# Mutating a helical minibinder against a DUF3887 protein

The binder covered a broad, mostly helical surface on the DUF3887 domain-containing protein from Cellulophaga, where aromatic and aliphatic side chains lay among scattered lysines and histidines. The 66-residue design had three helices and laid the first across this surface.

Target sequence: MKNKFFLISICFLFTTANFSQSKKEVETYLNTLFQILEEKKTEEFYASLYPKLKEQIPVAQVNSFLGELHSNPNFKTEIKNFKTLAIGELVSDTDNAYTLVDYVSETHIEFTEEATQELIAKGTRHFKKLYGERYTYDADKKLIVTSKDFKILMVYEDQQWSHIPGVLKLRPFLNYWINDEIITRLFAEE

Starting binder: PSSNAYLVIFLSEAIPYILSFGATEEDVDKLIKFLEELKKSSDEELSEAIDEILEELRDYKEFISS

Structure prediction before any mutation:
Amino acid sequence: MKNKFFLISICFLFTTANFSQSKKEVETYLNTLFQILEEKKTEEFYASLYPKLKEQIPVAQVNSFLGELHSNPNFKTEIKNFKTLAIGELVSDTDNAYTLVDYVSETHIEFTEEATQELIAKGTRHFKKLYGERYTYDADKKLIVTSKDFKILMVYEDQQWSHIPGVLKLRPFLNYWINDEIITRLFAEE
Amino acid sequence: PSSNAYLVIFLSEAIPYILSFGATEEDVDKLIKFLEELKKSSDEELSEAIDEILEELRDYKEFISS
Repeated sequence: MKNKFFLISICFLFTTANFSQSKKEVETYLNTLFQILEEKKTEEFYASLYPKLKEQIPVAQVNSFLGELHSNPNFKTEIKNFKTLAIGELVSDTDNAYTLVDYVSETHIEFTEEATQELIAKGTRHFKKLYGERYTYDADKKLIVTSKDFKILMVYEDQQWSHIPGVLKLRPFLNYWINDEIITRLFAEE
Repeated sequence: PSSNAYLVIFLSEAIPYILSFGATEEDVDKLIKFLEELKKSSDEELSEAIDEILEELRDYKEFISS
């Protein structure tokens, strides 16, 4: 009796420790991902994607859109203030693990001296329409701040973490890569 | 599922990132043109997803045009 109760307690502690270690690994990955996004490291962002997703996305087209973008002289932009909102329950099988992550980031848009008052008026109208209460404008700084929530799927396969952005829209297609039972557990609603 | 479906969904989540570069009218026109061509070979569900992206890009273009 006493030895069996002690063994049950040890197994519970190991399970808790494994979850805590996996959560730490996810947090570490997210900090790296947020740095990649903030620093606009397009090649590193592409490399961080789930390998099976990358096989479906032509790398040349992605690099054409992201690597050749020009800076509009009328404003300076930054993505910053990333915050993890939630790391979901880890769903696993023998070799693989999955969790949904919610995070938020801010986009800061500062109008330069090149910007006309007409452009600023159009910009404030545009971002207020899109972001509603998640939009602010500081007229003294000519600064728009918006925020947006994101949901991604963290994937541990082949002894490495990667991620799938846009996972809510990709949900109907996830079963081509991930077991249906795992998808159901990930998106279970209570 | 076609590679185009995955590309469209990826772009729909990447639009805020793309626009954070301070995309010019030329950059946006290039994306709009690409998506309009892609729509021609897309089923109804993918076409609707493309239209959502196009609306966002056209609204942004209106903002940056003087």

All structures and binding changes described here were computed predictions, not laboratory measurements. Each variant was made from the baseline, meaning the best design so far, and compared with it.

## Helix 2 and the end of helix 3

The first variant carried L31Q in helix 2, where the leucine had rested against target F65. It scored above the starting design and became the baseline. The glutamine still met F65, while binder L7 and I18 gained contacts with target Q61 and F65, and binder E13 formed a salt bridge to target K169. Glutamine may have suited a partly exposed site, offering a nonpolar stem and a polar tip.

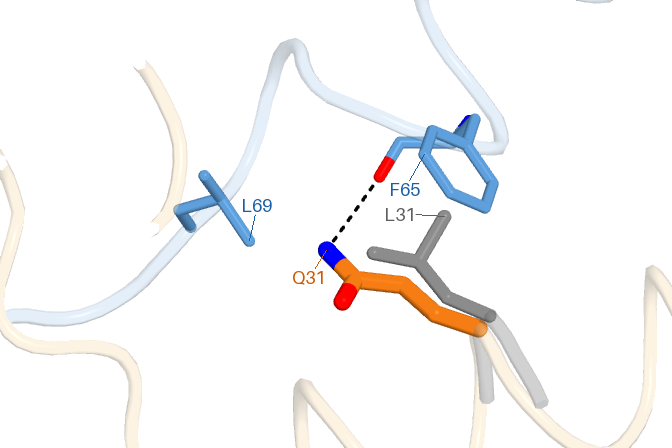
L31Q is shown with the old side chain in gray, the new one in orange, and target F65 and L69 in blue. Throughout, dashed lines are the polar contacts of just the one model drawn; only those that persist from model to model count as bonds in the text.

Y60P replaced a helix 3 tyrosine that only grazed target F75 and H126. The variant was predicted to bind far more weakly and was dropped. Proline made no lasting target contact, and binder S12 and E13 lost their polar bonds to target K169. Lacking a backbone NH, proline probably disturbed the helix.

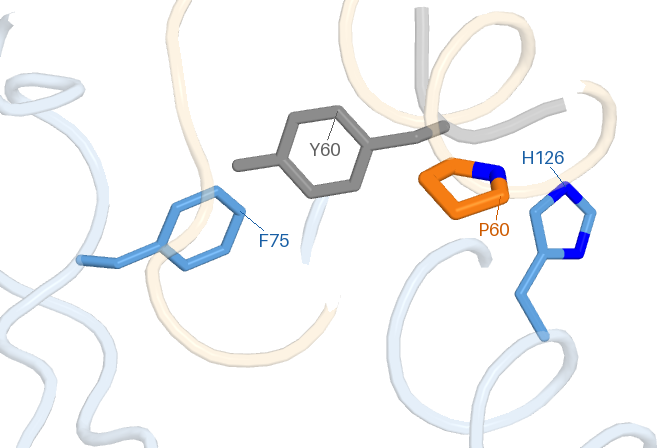
Y60P is shown with target F75 and H126.

E62D shortened a glutamate whose backbone hydrogen-bonded to target K122. It scored about level with the baseline, so E62 stayed. The aspartate only brushed K122, suggesting that the bond contributed little.

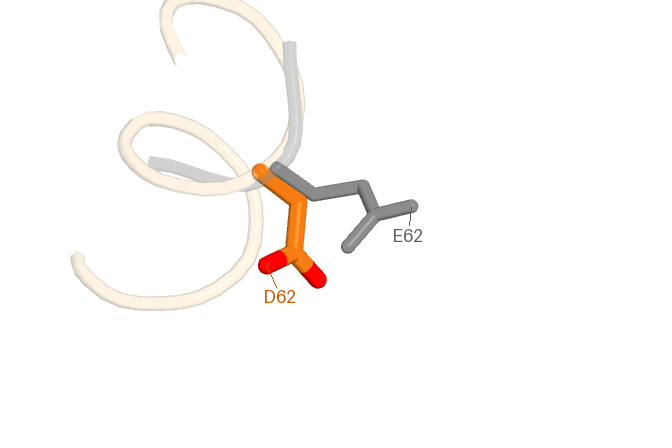
E62D is shown with no target residue near enough to be drawn.

D59F put a ring in place of an aspartate that lightly touched target H126 and K129. This variant scored below the baseline and was set aside. The phenylalanine lay against H126, but binder F63 lost target K122. Target K169 also traded its bonds to binder S12 and E13 for a salt bridge to binder E52. These rearrangements may have outweighed the added packing.

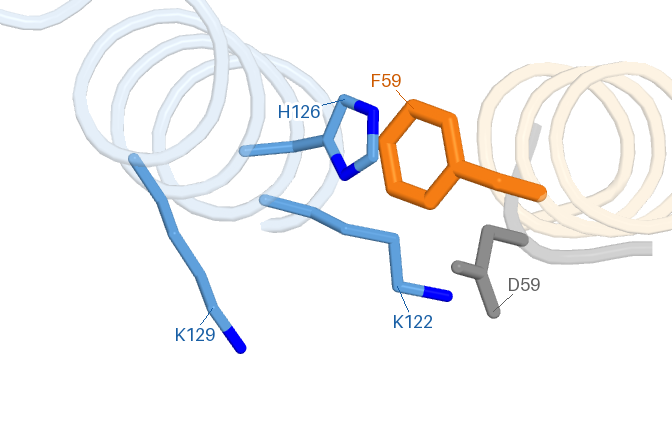
D59F is shown with target K122, H126 and K129.

## The N-terminus and flanking contacts

P1M, Y6P and L7I were made together. Binder P1 had touched target F173 and Y176; Y6 had reached target L53, Q56, L170, F173 and W177; and L7 had met target Q61. The variant was predicted to bind more tightly, and all three mutations were carried forward.

M1 kept Y176, P6 kept L53, Q56 and W177, and I7 made only glancing contacts. Binder A5 now lay against target F173 and Y176, and binder V8 against target L170. Proline is often tolerated near the start of a helix, and its smaller size may have let neighbours approach, though no single mutation could be credited.

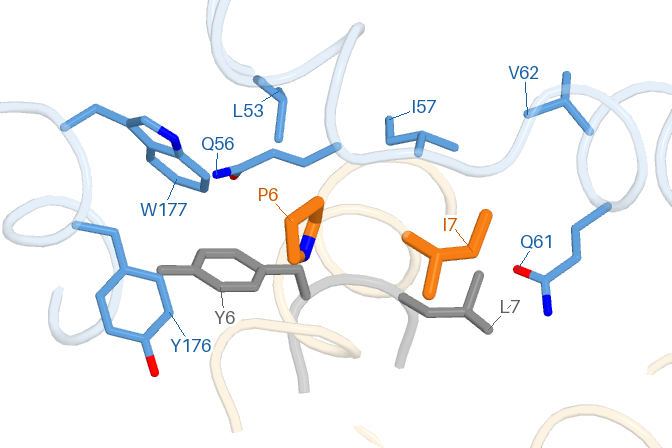
Y6P and L7I are shown with target residues including L53, Q56, Q61 and W177.

A23I and A49V enlarged two alanines, one in the loop after helix 1, skimming target H70 and N72, and one in helix 3, against target L170. The pair scored above the baseline and replaced it. I23 reached target L69, while V49 stayed on L170. Target F45 exchanged binder F10 for Y17, and binder F21 gained target T42. Fuller hydrophobic packing was a plausible cause, with each mutation's share unresolved.

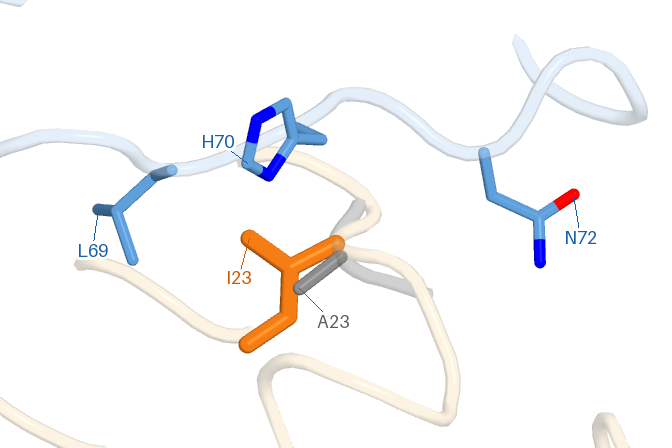
A23I is shown with target L69, H70 and N72.

E45D trimmed a helix 3 glutamate lying against target P172 and F173. Predicted binding was essentially unchanged, and the mutation was not kept. Aspartate held only F173, so the P172 contact seemed dispensable.

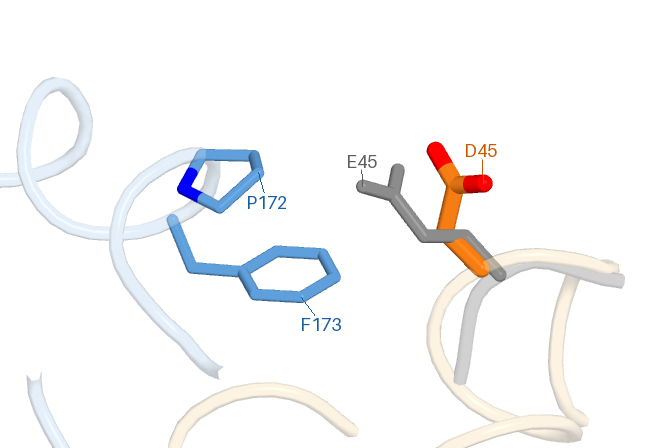
E45D is shown with target P172 and F173.

## Along helix 1

Y17F removed the hydroxyl from a tyrosine that touched target L37, F45 and I79 and hydrogen-bonded to the L37 backbone. It was predicted to bind more tightly and became the baseline. The phenylalanine sat among target L37, K40, T42 and F45. Binder F10 gained target F65, binder E13 gained target H163, and the backbone bond of binder F21 moved from target T77 to S71. Without a hydroxyl to satisfy, the ring may have been freer to settle.

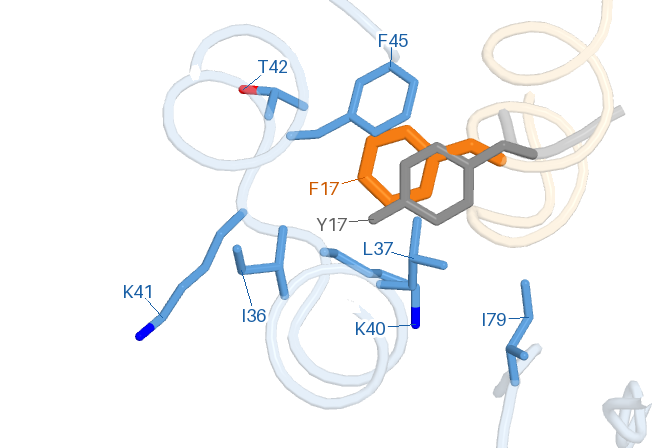
Y17F is shown with target residues including L37, K40, T42, F45 and I79.

One turn along, F21M replaced a residue that contacted target K40, T42 and L69 and made that backbone bond to S71. The variant scored below the baseline, and F21 was retained. Of those partners methionine kept only K40, while its backbone and that of binder S20 bonded to target T77. A flexible chain apparently could not span the patch as the ring had.

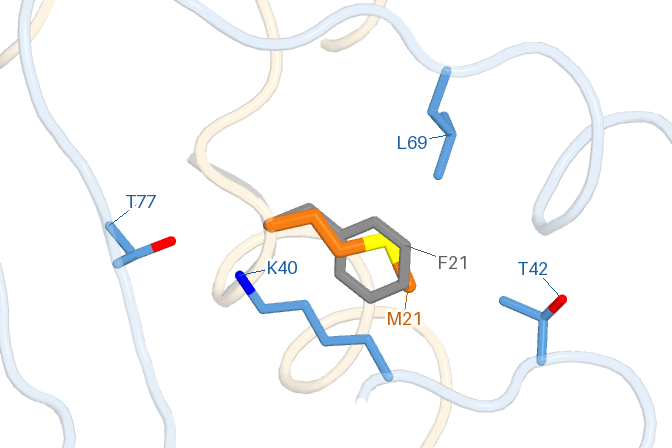
F21M is shown with target K40, T42, L69 and T77.

I9E introduced a charge where isoleucine had nestled among target L53, P165, L170 and W177. Weaker binding was predicted, so the baseline stood. Glutamate kept only L170 and W177, and binder F10 lost target Y46. Taking a carboxylate out of water and into this nonpolar pocket was probably costly.

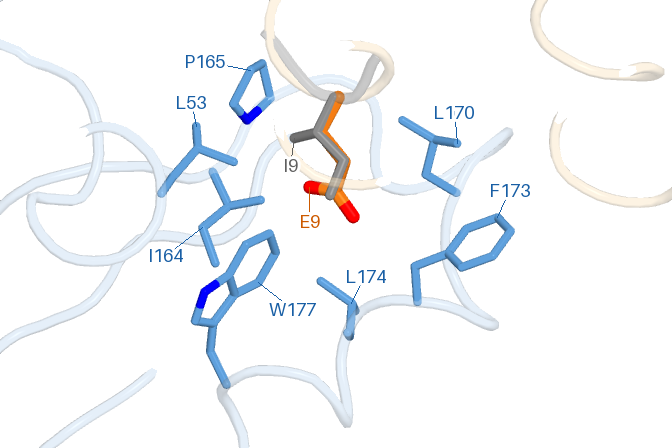
I9E is shown with target residues including L53, P165, L170 and W177.

L11Q and E13S came as a pair. The leucine had touched target F65, and the glutamate had lain against target F45, P165 and H163, hydrogen-bonding to the histidine. The variant scored below the baseline, and neither mutation was kept. Q11 still met F65, but S13 retained only P165, and binder A14 and I15 lost target F45 and F65, respectively. Serine was probably too short to reach H163, although L11Q could also have contributed.

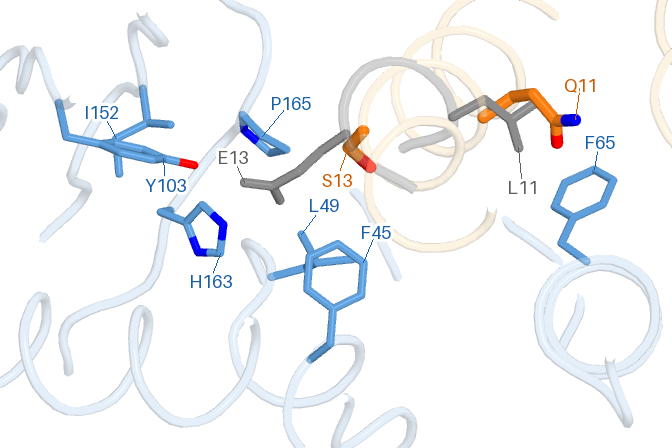
L11Q and E13S are shown with target residues including F45, F65, H163 and P165.

## Hydrophobic contacts of helix 3

L46V shortened a leucine that leaned on target F173. It scored about the same as the baseline and was not adopted. Valine still reached F173, which may explain the tolerance, although binder F10 lost target Y46.

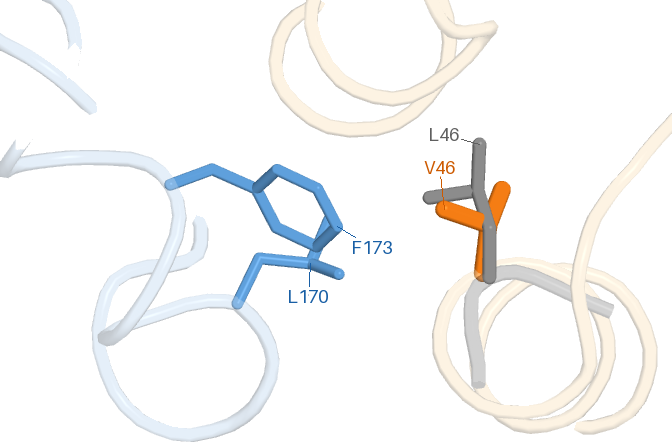
L46V is shown with target L170 and F173.

F63P replaced a ring surrounded by target F75, F111, L119, G123, H126 and F127. This variant scored far below the baseline and was discarded. Proline merely grazed target R125, and the binder shifted on the target, with distant binder I9 losing target L53, P165 and W177. F63 appeared to anchor the pose, though losing the ring could not be separated from proline's effect on the helix.

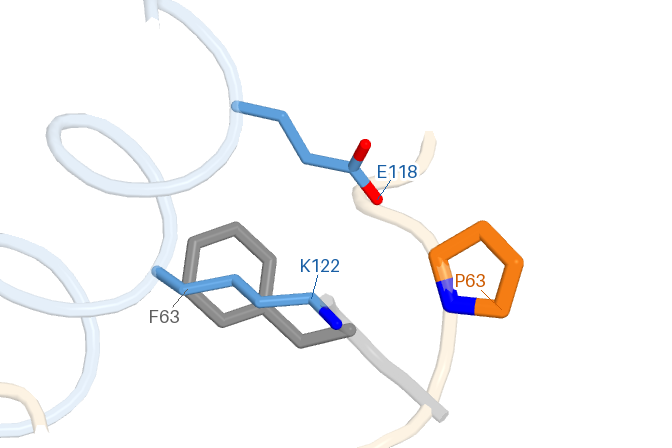
F63P is shown with the old binder laid onto the new pose, beside target E118 and K122.

## The core of helix 1 and the adjoining loop

I9V and F10W changed adjacent residues. I9 had contacted target L53, P165, L170 and W177, and F10 had contacted target Y46, L49, I57, F65 and L66. The pair was predicted to bind far more weakly and was dropped. V9 lost W177, W10 kept only L49 and I57, and binder E13, A14 and I15 each lost a contact. Tryptophan may have been too bulky for the helix to seat, or valine too small for its pocket; neither was tested alone.

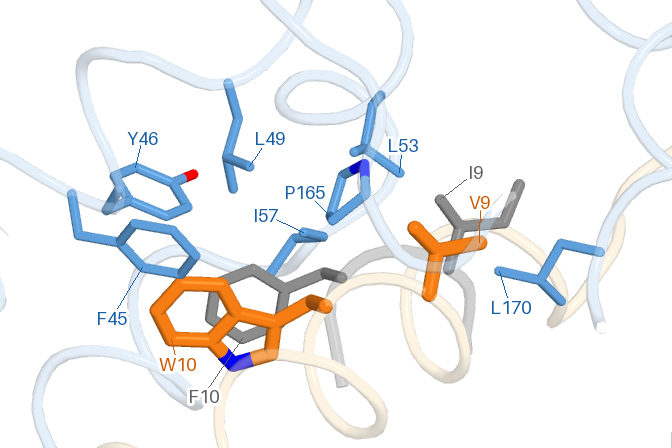
I9V and F10W are shown with target residues including Y46, L49, L53, I57, P165 and L170.

G22L added a side chain to the loop glycine, which had shared a backbone-to-backbone hydrogen bond with target N72. It scored far below the baseline and was not kept. Leucine touched target S71, N72 and F75, but the hydrogen bond was gone, and binder F10, E13 and A14 lost packing against target L66, H163 and F45, respectively. The turn may have required glycine's small size or backbone freedom.

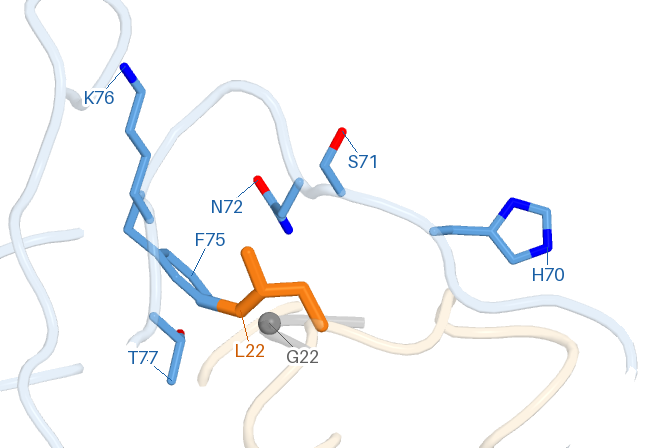
G22L is shown with target residues including S71, N72 and F75.

G22Y placed tyrosine at the same glycine, the backbone partner of target N72. Predicted binding was far weaker than for the baseline, and glycine stayed. Tyrosine scarcely met target S71 and N72, and the backbone bond again disappeared. Binder E13 left target H163 for Y103, and binder A14 lost target F45. Similar losses with two different side chains suggested that the loop had little room for bulk.

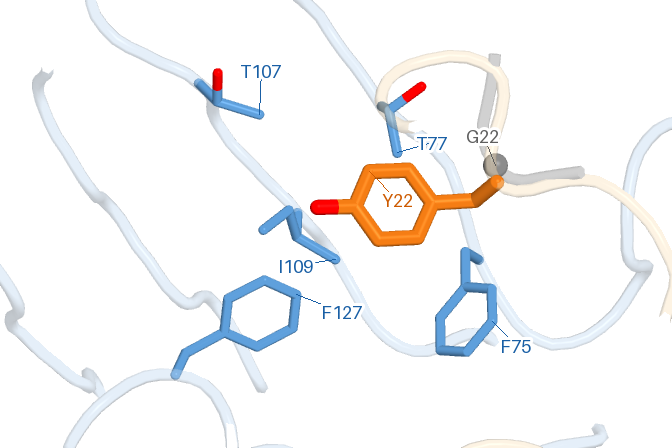
G22Y is shown with target F75, T77, T107, I109 and F127.

## The whole interface

The best design was the baseline established by Y17F, carrying P1M, Y6P, L7I, Y17F, A23I, L31Q and A49V. It scored far above the starting design, and its interface was predicted with confidence.

Final binder: MSSNAPIVIFLSEAIPFILSFGITEEDVDKQIKFLEELKKSSDEELSEVIDEILEELRDYKEFISS

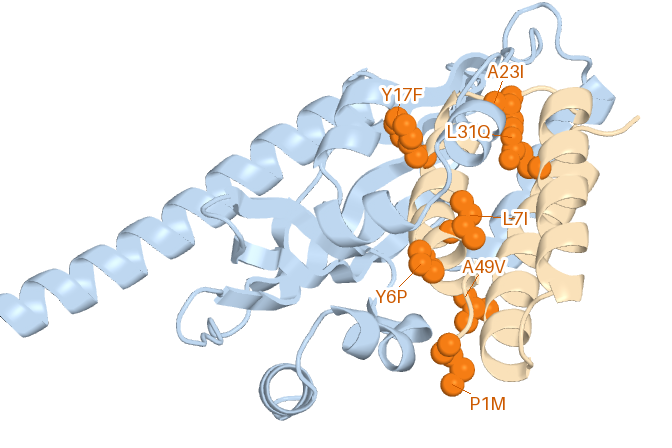
The final complex is shown with the target in pale blue, the binder in pale orange, and side chains that differ from the start as orange spheres.

The predictions favored a closely fitted hydrophobic face on binder helix 1: isoleucine at 9 against target L53, L170 and W177, and phenylalanines at 10, 17 and 21 across the surface around target F45, F65 and L69. Phenylalanine was preferred to tyrosine at 17 and to methionine at 21. Support for binder F10, for E13 reaching target H163, for the altered N-terminus and for branched nonpolar residues at 23 and 49 came from combined mutations and was less specific.

Beyond that helix, the predictions favored glycine at 22 for backbone pairing with target N72, an aromatic ring at 63 in the pocket lined by target F75, F111 and F127, and glutamine over leucine at 31. Binder positions 45, 46 and 62 tolerated conservative shortening. The changes to avoid were bulk at 22, proline at 60 or 63, a negative charge at 9, phenylalanine at 59, and the pairs I9V with F10W and L11Q with E13S.